# Reading side-chain swaps in a nanobody against cytidine deaminase

Target, a cytidine deaminase from the Terrabacteria group: MLTDELREKLIEAALEARRWAYAPYSGYSVGAALLTASGRIYDGVNVENASYPNTICAERVAVFKAVSEGEREFIAIAVVTSNGGAPCGACRQVLSEFGFDTIVLIADERRNLVAETTVGELLPRAFRKEQVVKETRASV

Starting nanobody (VHH): QLQLVESGGGLVQAGGSMRLSCAASGSIEDDMWGWHRQAPGKQRELVAAILGDSTRSKDSVKGRFTISRDNTKNTVYLQMNSLKVEDTAVYYCARSEITNSGNKYWGQGTQVTVSS

Folding the sequences together gives this model.
Amino acid sequence: MLTDELREKLIEAALEARRWAYAPYSGYSVGAALLTASGRIYDGVNVENASYPNTICAERVAVFKAVSEGEREFIAIAVVTSNGGAPCGACRQVLSEFGFDTIVLIADERRNLVAETTVGELLPRAFRKEQVVKETRASV
Amino acid sequence: QLQLVESGGGLVQAGGSMRLSCAASGSIEDDMWGWHRQAPGKQRELVAAILGDSTRSKDSVKGRFTISRDNTKNTVYLQMNSLKVEDTAVYYCARSEITNSGNKYWGQGTQVTVSS
């Protein structure tokens, strides 16, 4: 269980990051704060694109920053929107690559905690990396 | 100030088990704690971490290594089972600040050597 102090810290970090969101098409600003097992907090904001499918959600920006620095184990992610919207399906899938026990804090811009859940609860019967058939060696 | 003392390292045959201990000079209840390791010529890497009831571990040690804590003894443990030669390293206990930088307070390290 996260302490109340840590919940507030992650929500505040996500809210502070949200000020930098690039959302000229929707006006829907999202901030995220990802706590990894190294103790680091990685923030992210949504980055919209004129080609809408190329928009990147705040959660994914935070994950990509963390993974780019070698992080592989996640503890919790806070997501802040105007109204406490839940992560989209793409973000749930991306988070699930790194575990299903990751805590997801969903909050609004007034710092109200709308929900506290896990990636596993948000993505039941997920497509899992163990379901990828290893018929050839992966390269990267 | 904060002091961390690792113990329990040594020589062990492959397939064997070992438990590392990290005694802290103060309460460990609300902090993030981790075990890291550094093999010769390699970068130091996180092996396992604990925060409250949440634990995480590196994929290569999942199912073999378990991090735990005893708040009454202010001690964090790493139980290592099914040890492999590639687990040979200096193991460090760390208390992590939960911040953007993630600054750590480190112990002195304890050598674990796994022989074939």

The site centred on the target's Leu35 to Asp43 stretch, two strands joined by a short loop at Ala37 and Ser38. Around it lay helix residues Leu6 and Lys9 and a patch including Glu73, Phe74, Ile75 and Asp101.

All structures and binding effects here were computed, so none should be taken as measurements. Each mutant was compared with the template, meaning the best design up to that point. Numbering runs sequentially along each chain and follows no antibody scheme.

## 1. R56L and G102D

Together, R56L and G102D sharply lowered predicted affinity. In the template, CDR2's Arg56 lay against the target's Ala37 and Glu73 and hydrogen-bonded to the backbones of Phe74, Ile75 and Asp101, which a leucine side chain cannot do. CDR3's Gly102 only grazed target residues Ser38 to Arg40. The mutant could not be placed reliably, and neither swap's share was isolated.

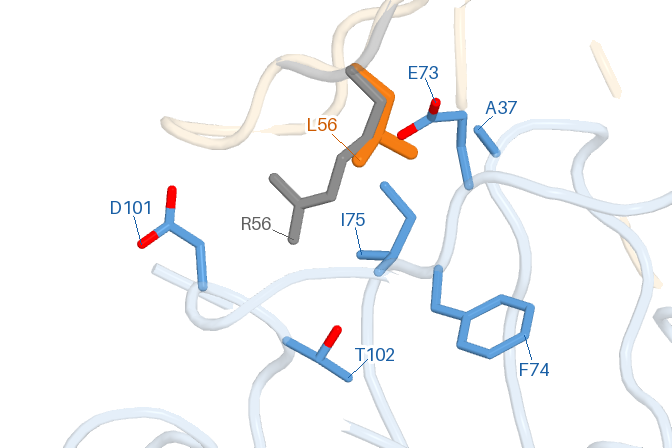
R56L overlaid on the template's pose, with the old side chain gray, the new one orange and target residues, including Phe74, Ile75 and Asp101, blue. Throughout, dashed lines are the polar contacts of just the one model drawn; the text counts only contacts that most of the models share.

## 2. D53Y and N100G

Predicted binding with D53Y and N100G was far weaker than the template's. Binder Asp53 had just brushed target Met1, while Asn100 in CDR3 made a backbone hydrogen bond to target Arg40. Glycine may have loosened CDR3, but two swaps and no trustworthy structure left the cause open.

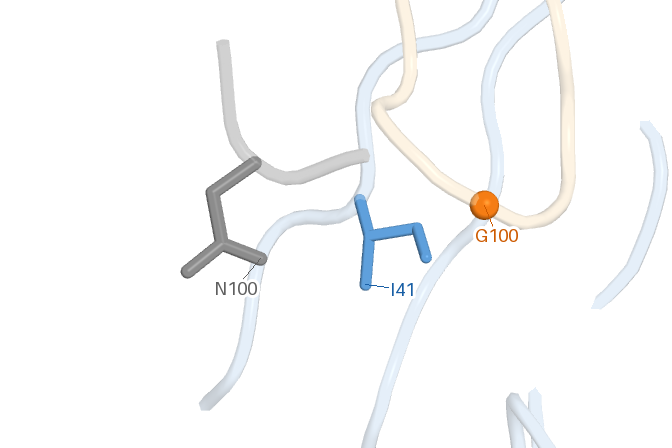
N100G overlaid on the template's pose, beside target Ile41.

## 3. T99L and N100E

For T99L with N100E, the computed call on binding was strongly unfavorable. Binder Thr99 had paired its backbone with those of target Gly39 and Ile41, next to Asn100's bond to Arg40. No dependable complex emerged, so disruption of this strand-like pairing was only a possibility.

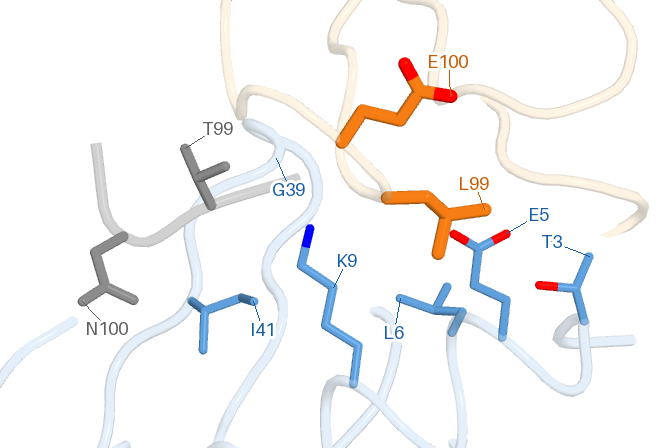
T99L and N100E on the template's pose, near target Lys9, Gly39 and Ile41.

## 4. R56N

The model's verdict on R56N was that it severely destabilized binding. The mutant had no convincing bound arrangement. Asparagine can donate hydrogen bonds, but it was probably too short to reach the target backbone at Phe74, Ile75 and Asp101 as arginine had.

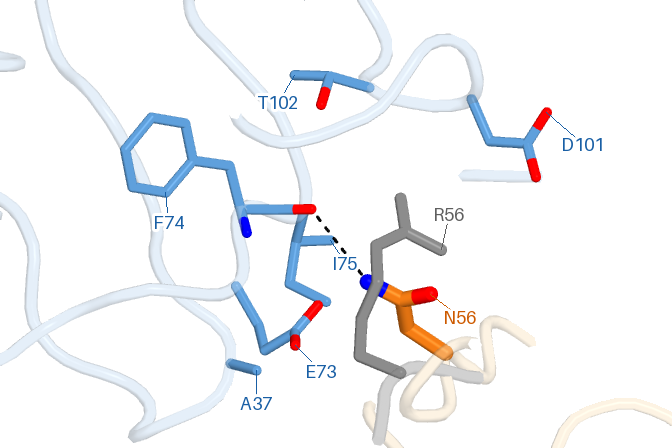
R56N with target Glu73, Phe74, Ile75 and Asp101.

## 5. M32V

Under M32V, the interface was predicted to become much weaker. Met32 in CDR1 had rested against target Leu35, Ala37 and Gly39. Short, branched valine presumably could not cover the same surface as flexible methionine, although the mutant's placement was too uncertain to check.

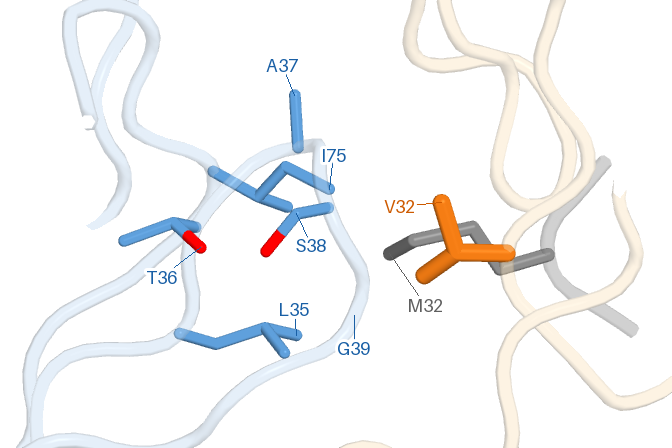
M32V with target Leu35, Ala37 and Gly39.

## 6. A49D

Per the model, A49D probably impaired recognition badly. The small side chain of CDR2's Ala49 had sat against target Ala37. No reliable structure resulted, but aspartate likely forced bulk and an unpaired charge into a close nonpolar contact.

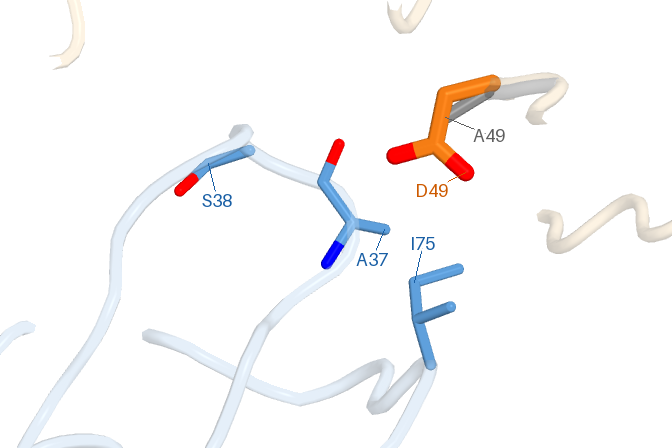
A49D on the template's pose, with target Ala37, Ser38 and Ile75.

## 7. I98V and N100P

Combining I98V with N100P cut predicted affinity steeply. Binder Ile98 had nestled among target Leu6, Leu35 and Ile41, with its backbone bonded to Lys9. Valine offers less hydrophobic surface, and proline restricts the backbone and removes its amide hydrogen. Either could have mattered, and the mutant gave no firm pose to inspect.

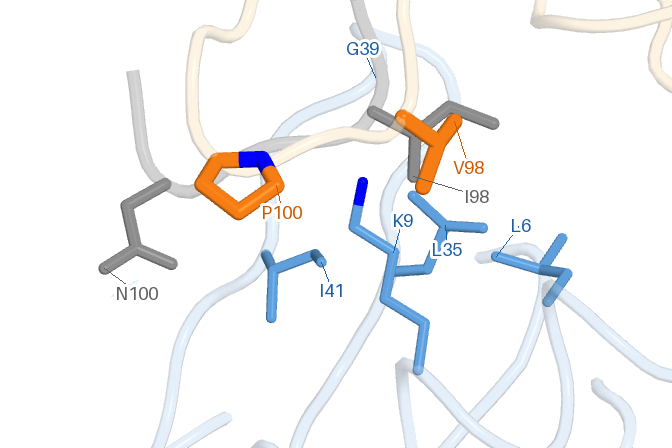
I98V and N100P on the template's pose, with target Leu6, Leu35 and Ile41.

## 8. L51Q

Modelled binding for L51Q looked far weaker than for the template. Leu51 in CDR2 had met Leu6 on the target's helix. Glutamine's position could not be established, but its polar amide was probably a poor partner for that greasy side chain.

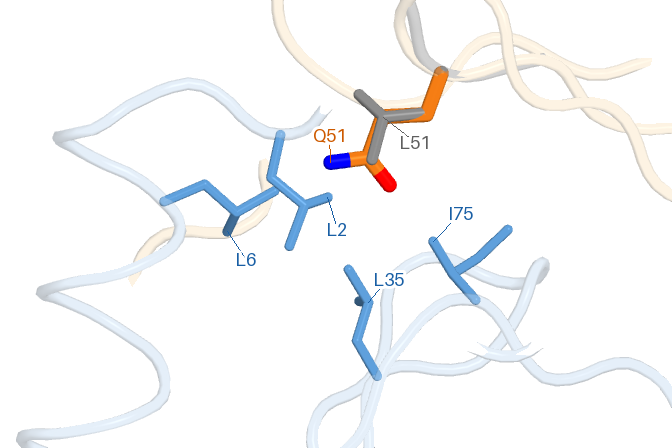
L51Q on the template's pose, with target Leu2, Leu6, Leu35 and Ile75.

## 9. S57Y and N100P

S57Y and N100P were evaluated together, and the prediction was heavily unfavorable. Binder Ser57 had hardly reached target Glu73, and the mutant found no credible fit. Both mutants carrying Pro100 fared badly, hinting that proline disturbed the backbone bond to target Arg40, though it was never tried alone.

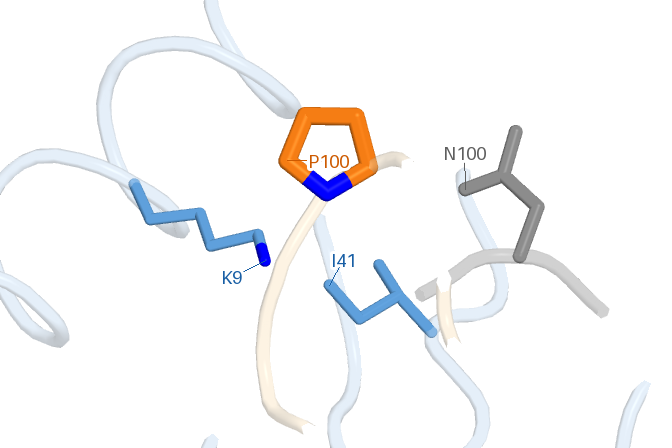
N100P on the template's pose, with target Lys9 and Ile41.

## 10. T99I

For T99I, the computed verdict was a major destabilization of binding. The binder's Thr99 had held target Gly39 and Ile41 through backbone atoms, which isoleucine also has. With no secure placement for the mutant, the contacts did not explain the loss.

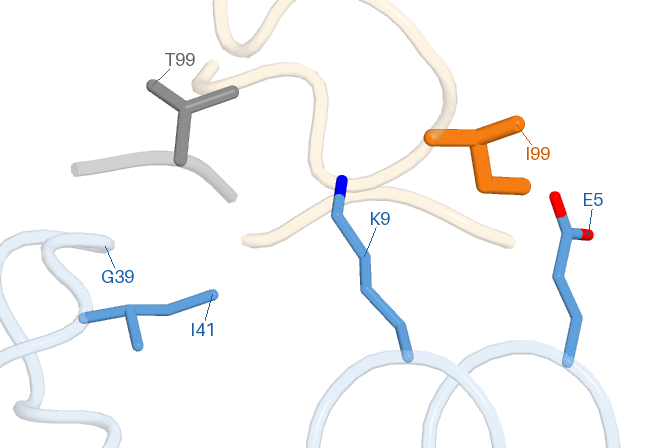
T99I on the template's pose, with target Glu5, Lys9, Gly39 and Ile41.

## 11. R56T

With R56T, the interface was expected to weaken. Threonine hydrogen-bonded to target Glu73 and still touched Ile75, but arginine's bonds to the target backbone disappeared.

Elsewhere, binder Met32 gained contact with target Ile75, and binder Leu46 with Glu73. The binder's Lys62 lost its salt bridge to Glu73, and its Ile98 left target Leu6. The new contacts apparently compensated only in part.

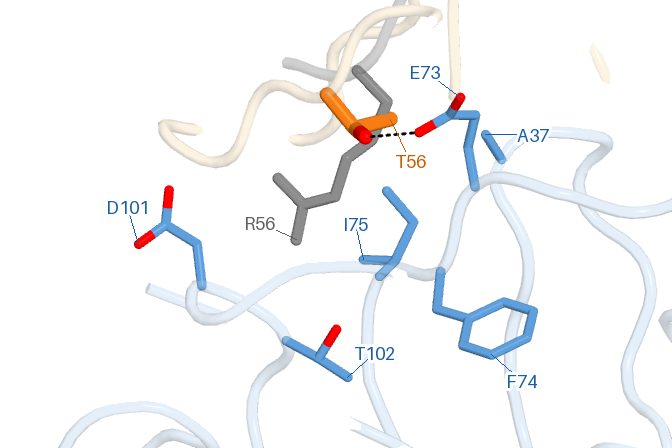
R56T with target Glu73, Phe74, Ile75 and Asp101.

## 12. T99L

According to the model, T99L alone probably impaired recognition, though less drastically than T99I. Again the binder could not be positioned with confidence. Its backbone bonds to target Gly39 and Ile41 did not obviously require threonine, but a small polar side chain may have supported the loop's shape better than either hydrophobic replacement.

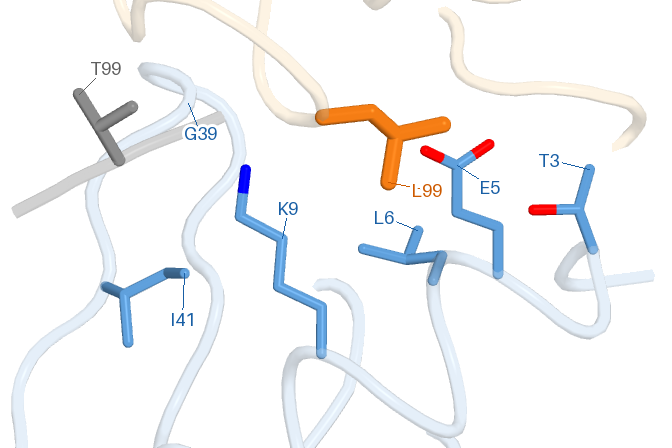
T99L on the template's pose, with target Leu6, Lys9, Gly39 and Ile41.

## 13. N100R

N100R raised predicted affinity by a wide margin. Arginine kept the backbone hydrogen bond that asparagine had made to target Arg40, and added packing and a salt bridge with target Asp43. Its long, positive side chain seemed to reach that carboxylate without disturbing CDR3's backbone pairing. This mutant became the template.

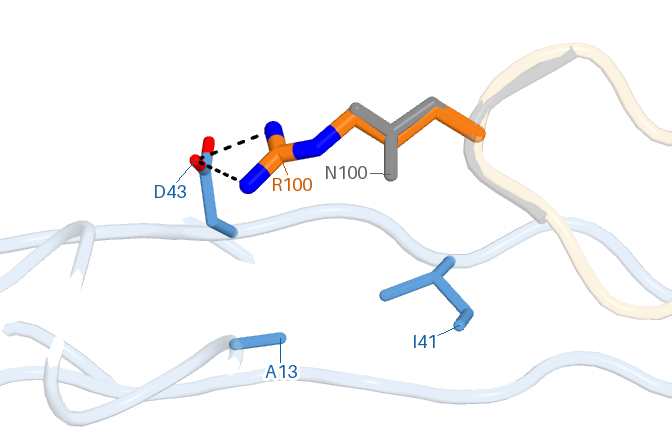
N100R with target Ala13, Ile41 and Asp43.

## 14. W33M

Computed binding for W33M came out stronger than for the new template. Neither tryptophan nor methionine at this CDR1 position touched the target consistently, so the contacts gave no explanation. An indirect effect on the binder's neighboring Met32 was conceivable. The swap was carried forward with N100R.

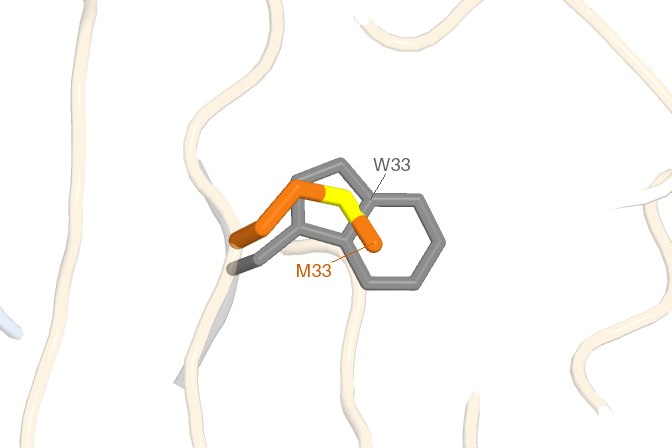
W33M, with no target residue near enough to draw.

## 15. R56E

When R56E was evaluated, the predicted effect on binding was strongly unfavorable. Glutamate still touched target Ala37 and Glu73, but lost the Ile75 packing and the bonds to the backbones of Phe74, Ile75 and Asp101. It cannot donate hydrogen bonds to carbonyls, and probably repelled Glu73 and Asp101.

Binder Lys62 also lost its salt bridge to Glu73. The like-charge approach of binder Asp59 to that residue vanished too, evidently without offsetting the damage.

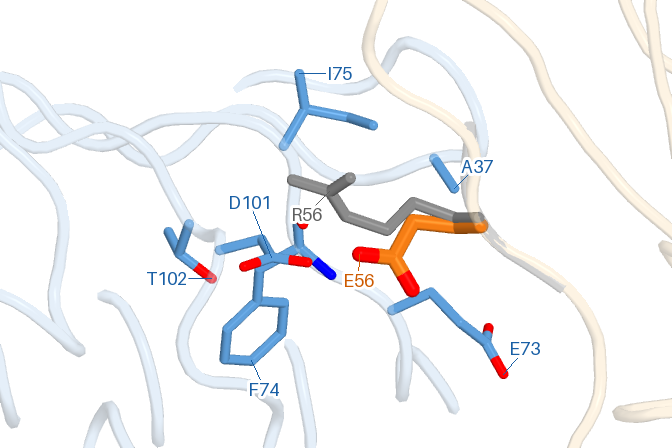
R56E with target Ala37, Glu73, Ile75 and Asp101.

## 16. D30N and S54V

The model judged D30N with S54V stabilizing for binding. Binder position 30 only skimmed target Thr3, before and after. Ser54 in CDR2 had scarcely met target Ile103, whereas Val54 settled against target Ile75.

Nearby, binder Leu51 regained a lapsed contact with target Leu6, binder Asp53 bonded to the backbone of target Met1, and binder Arg56 leaned on target Phe74. Better seating of CDR2 was a plausible reason, but neither swap was tested alone. Both joined the template.

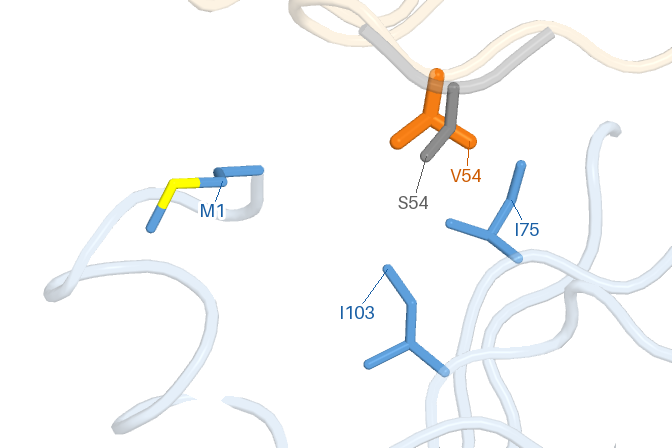
S54V with target Met1, Ile75 and Ile103.

## 17. R56T

Under R56T, now on the updated template, the modelled interface again became weaker. Threonine bonded to target Glu73, but gave up arginine's packing against Ala37, Phe74, Ile75 and Asp101 and its bonds to the Phe74 and Asp101 backbones. Binder Met32 also slipped off target Gly39. The template kept Arg56.

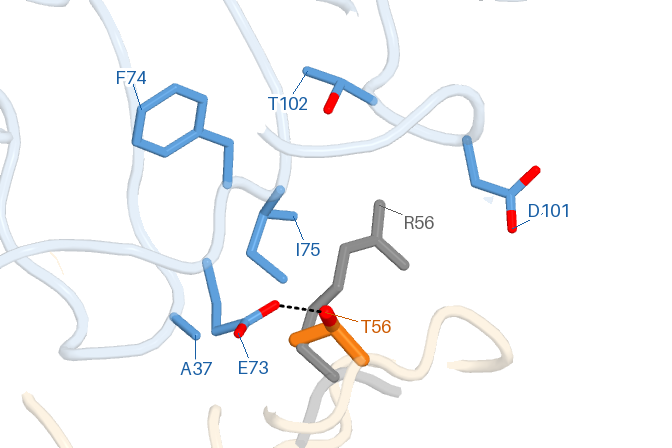
R56T with target Ala37, Glu73, Phe74 and Asp101.

## What this target wants from a binder

The best design carried D30N, W33M, S54V and N100R. It was predicted to bind far better than the start, with a confidently modelled interface.

Its sequence: QLQLVESGGGLVQAGGSMRLSCAASGSIENDMMGWHRQAPGKQRELVAAILGDVTRSKDSVKGRFTISRDNTKNTVYLQMNSLKVEDTAVYYCARSEITRSGNKYWGQGTQVTVSS

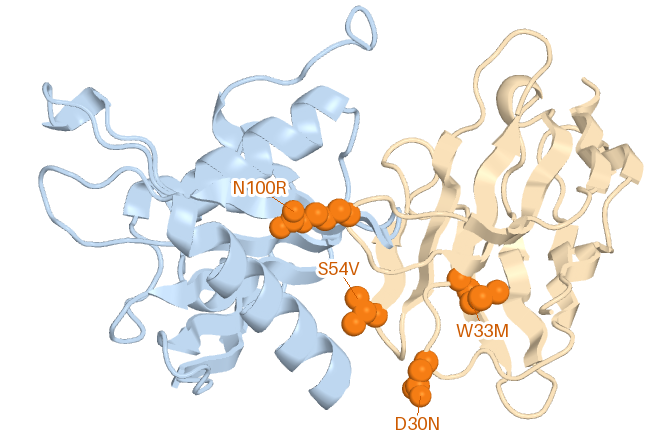
The whole final complex, with the target pale blue, the binder pale orange and side chains that differ from the start as orange spheres.

The predictions favored arginine at two binder positions: 56, donating hydrogen bonds to the target backbone around Phe74 and Asp101, and 100, pairing with target Asp43. They also favored nonpolar contacts, with long Met32 over target Leu35 and Ala37, tiny Ala49 against Ala37, and Leu51 against Leu6. In CDR3, the best design kept Ile98 on the hydrophobic patch and Thr99 paired along target Gly39 and Ile41. Binder Met33 helped for unclear reasons, and Asn30 and Val54 were supported only as a pair.

The predictions argued against shorter or acidic side chains at binder position 56, valine at 32, aspartate at 49, glutamine at 51, and leucine or isoleucine at 99. Glycine, proline and glutamate at 100 also looked risky, although each appeared only alongside another swap.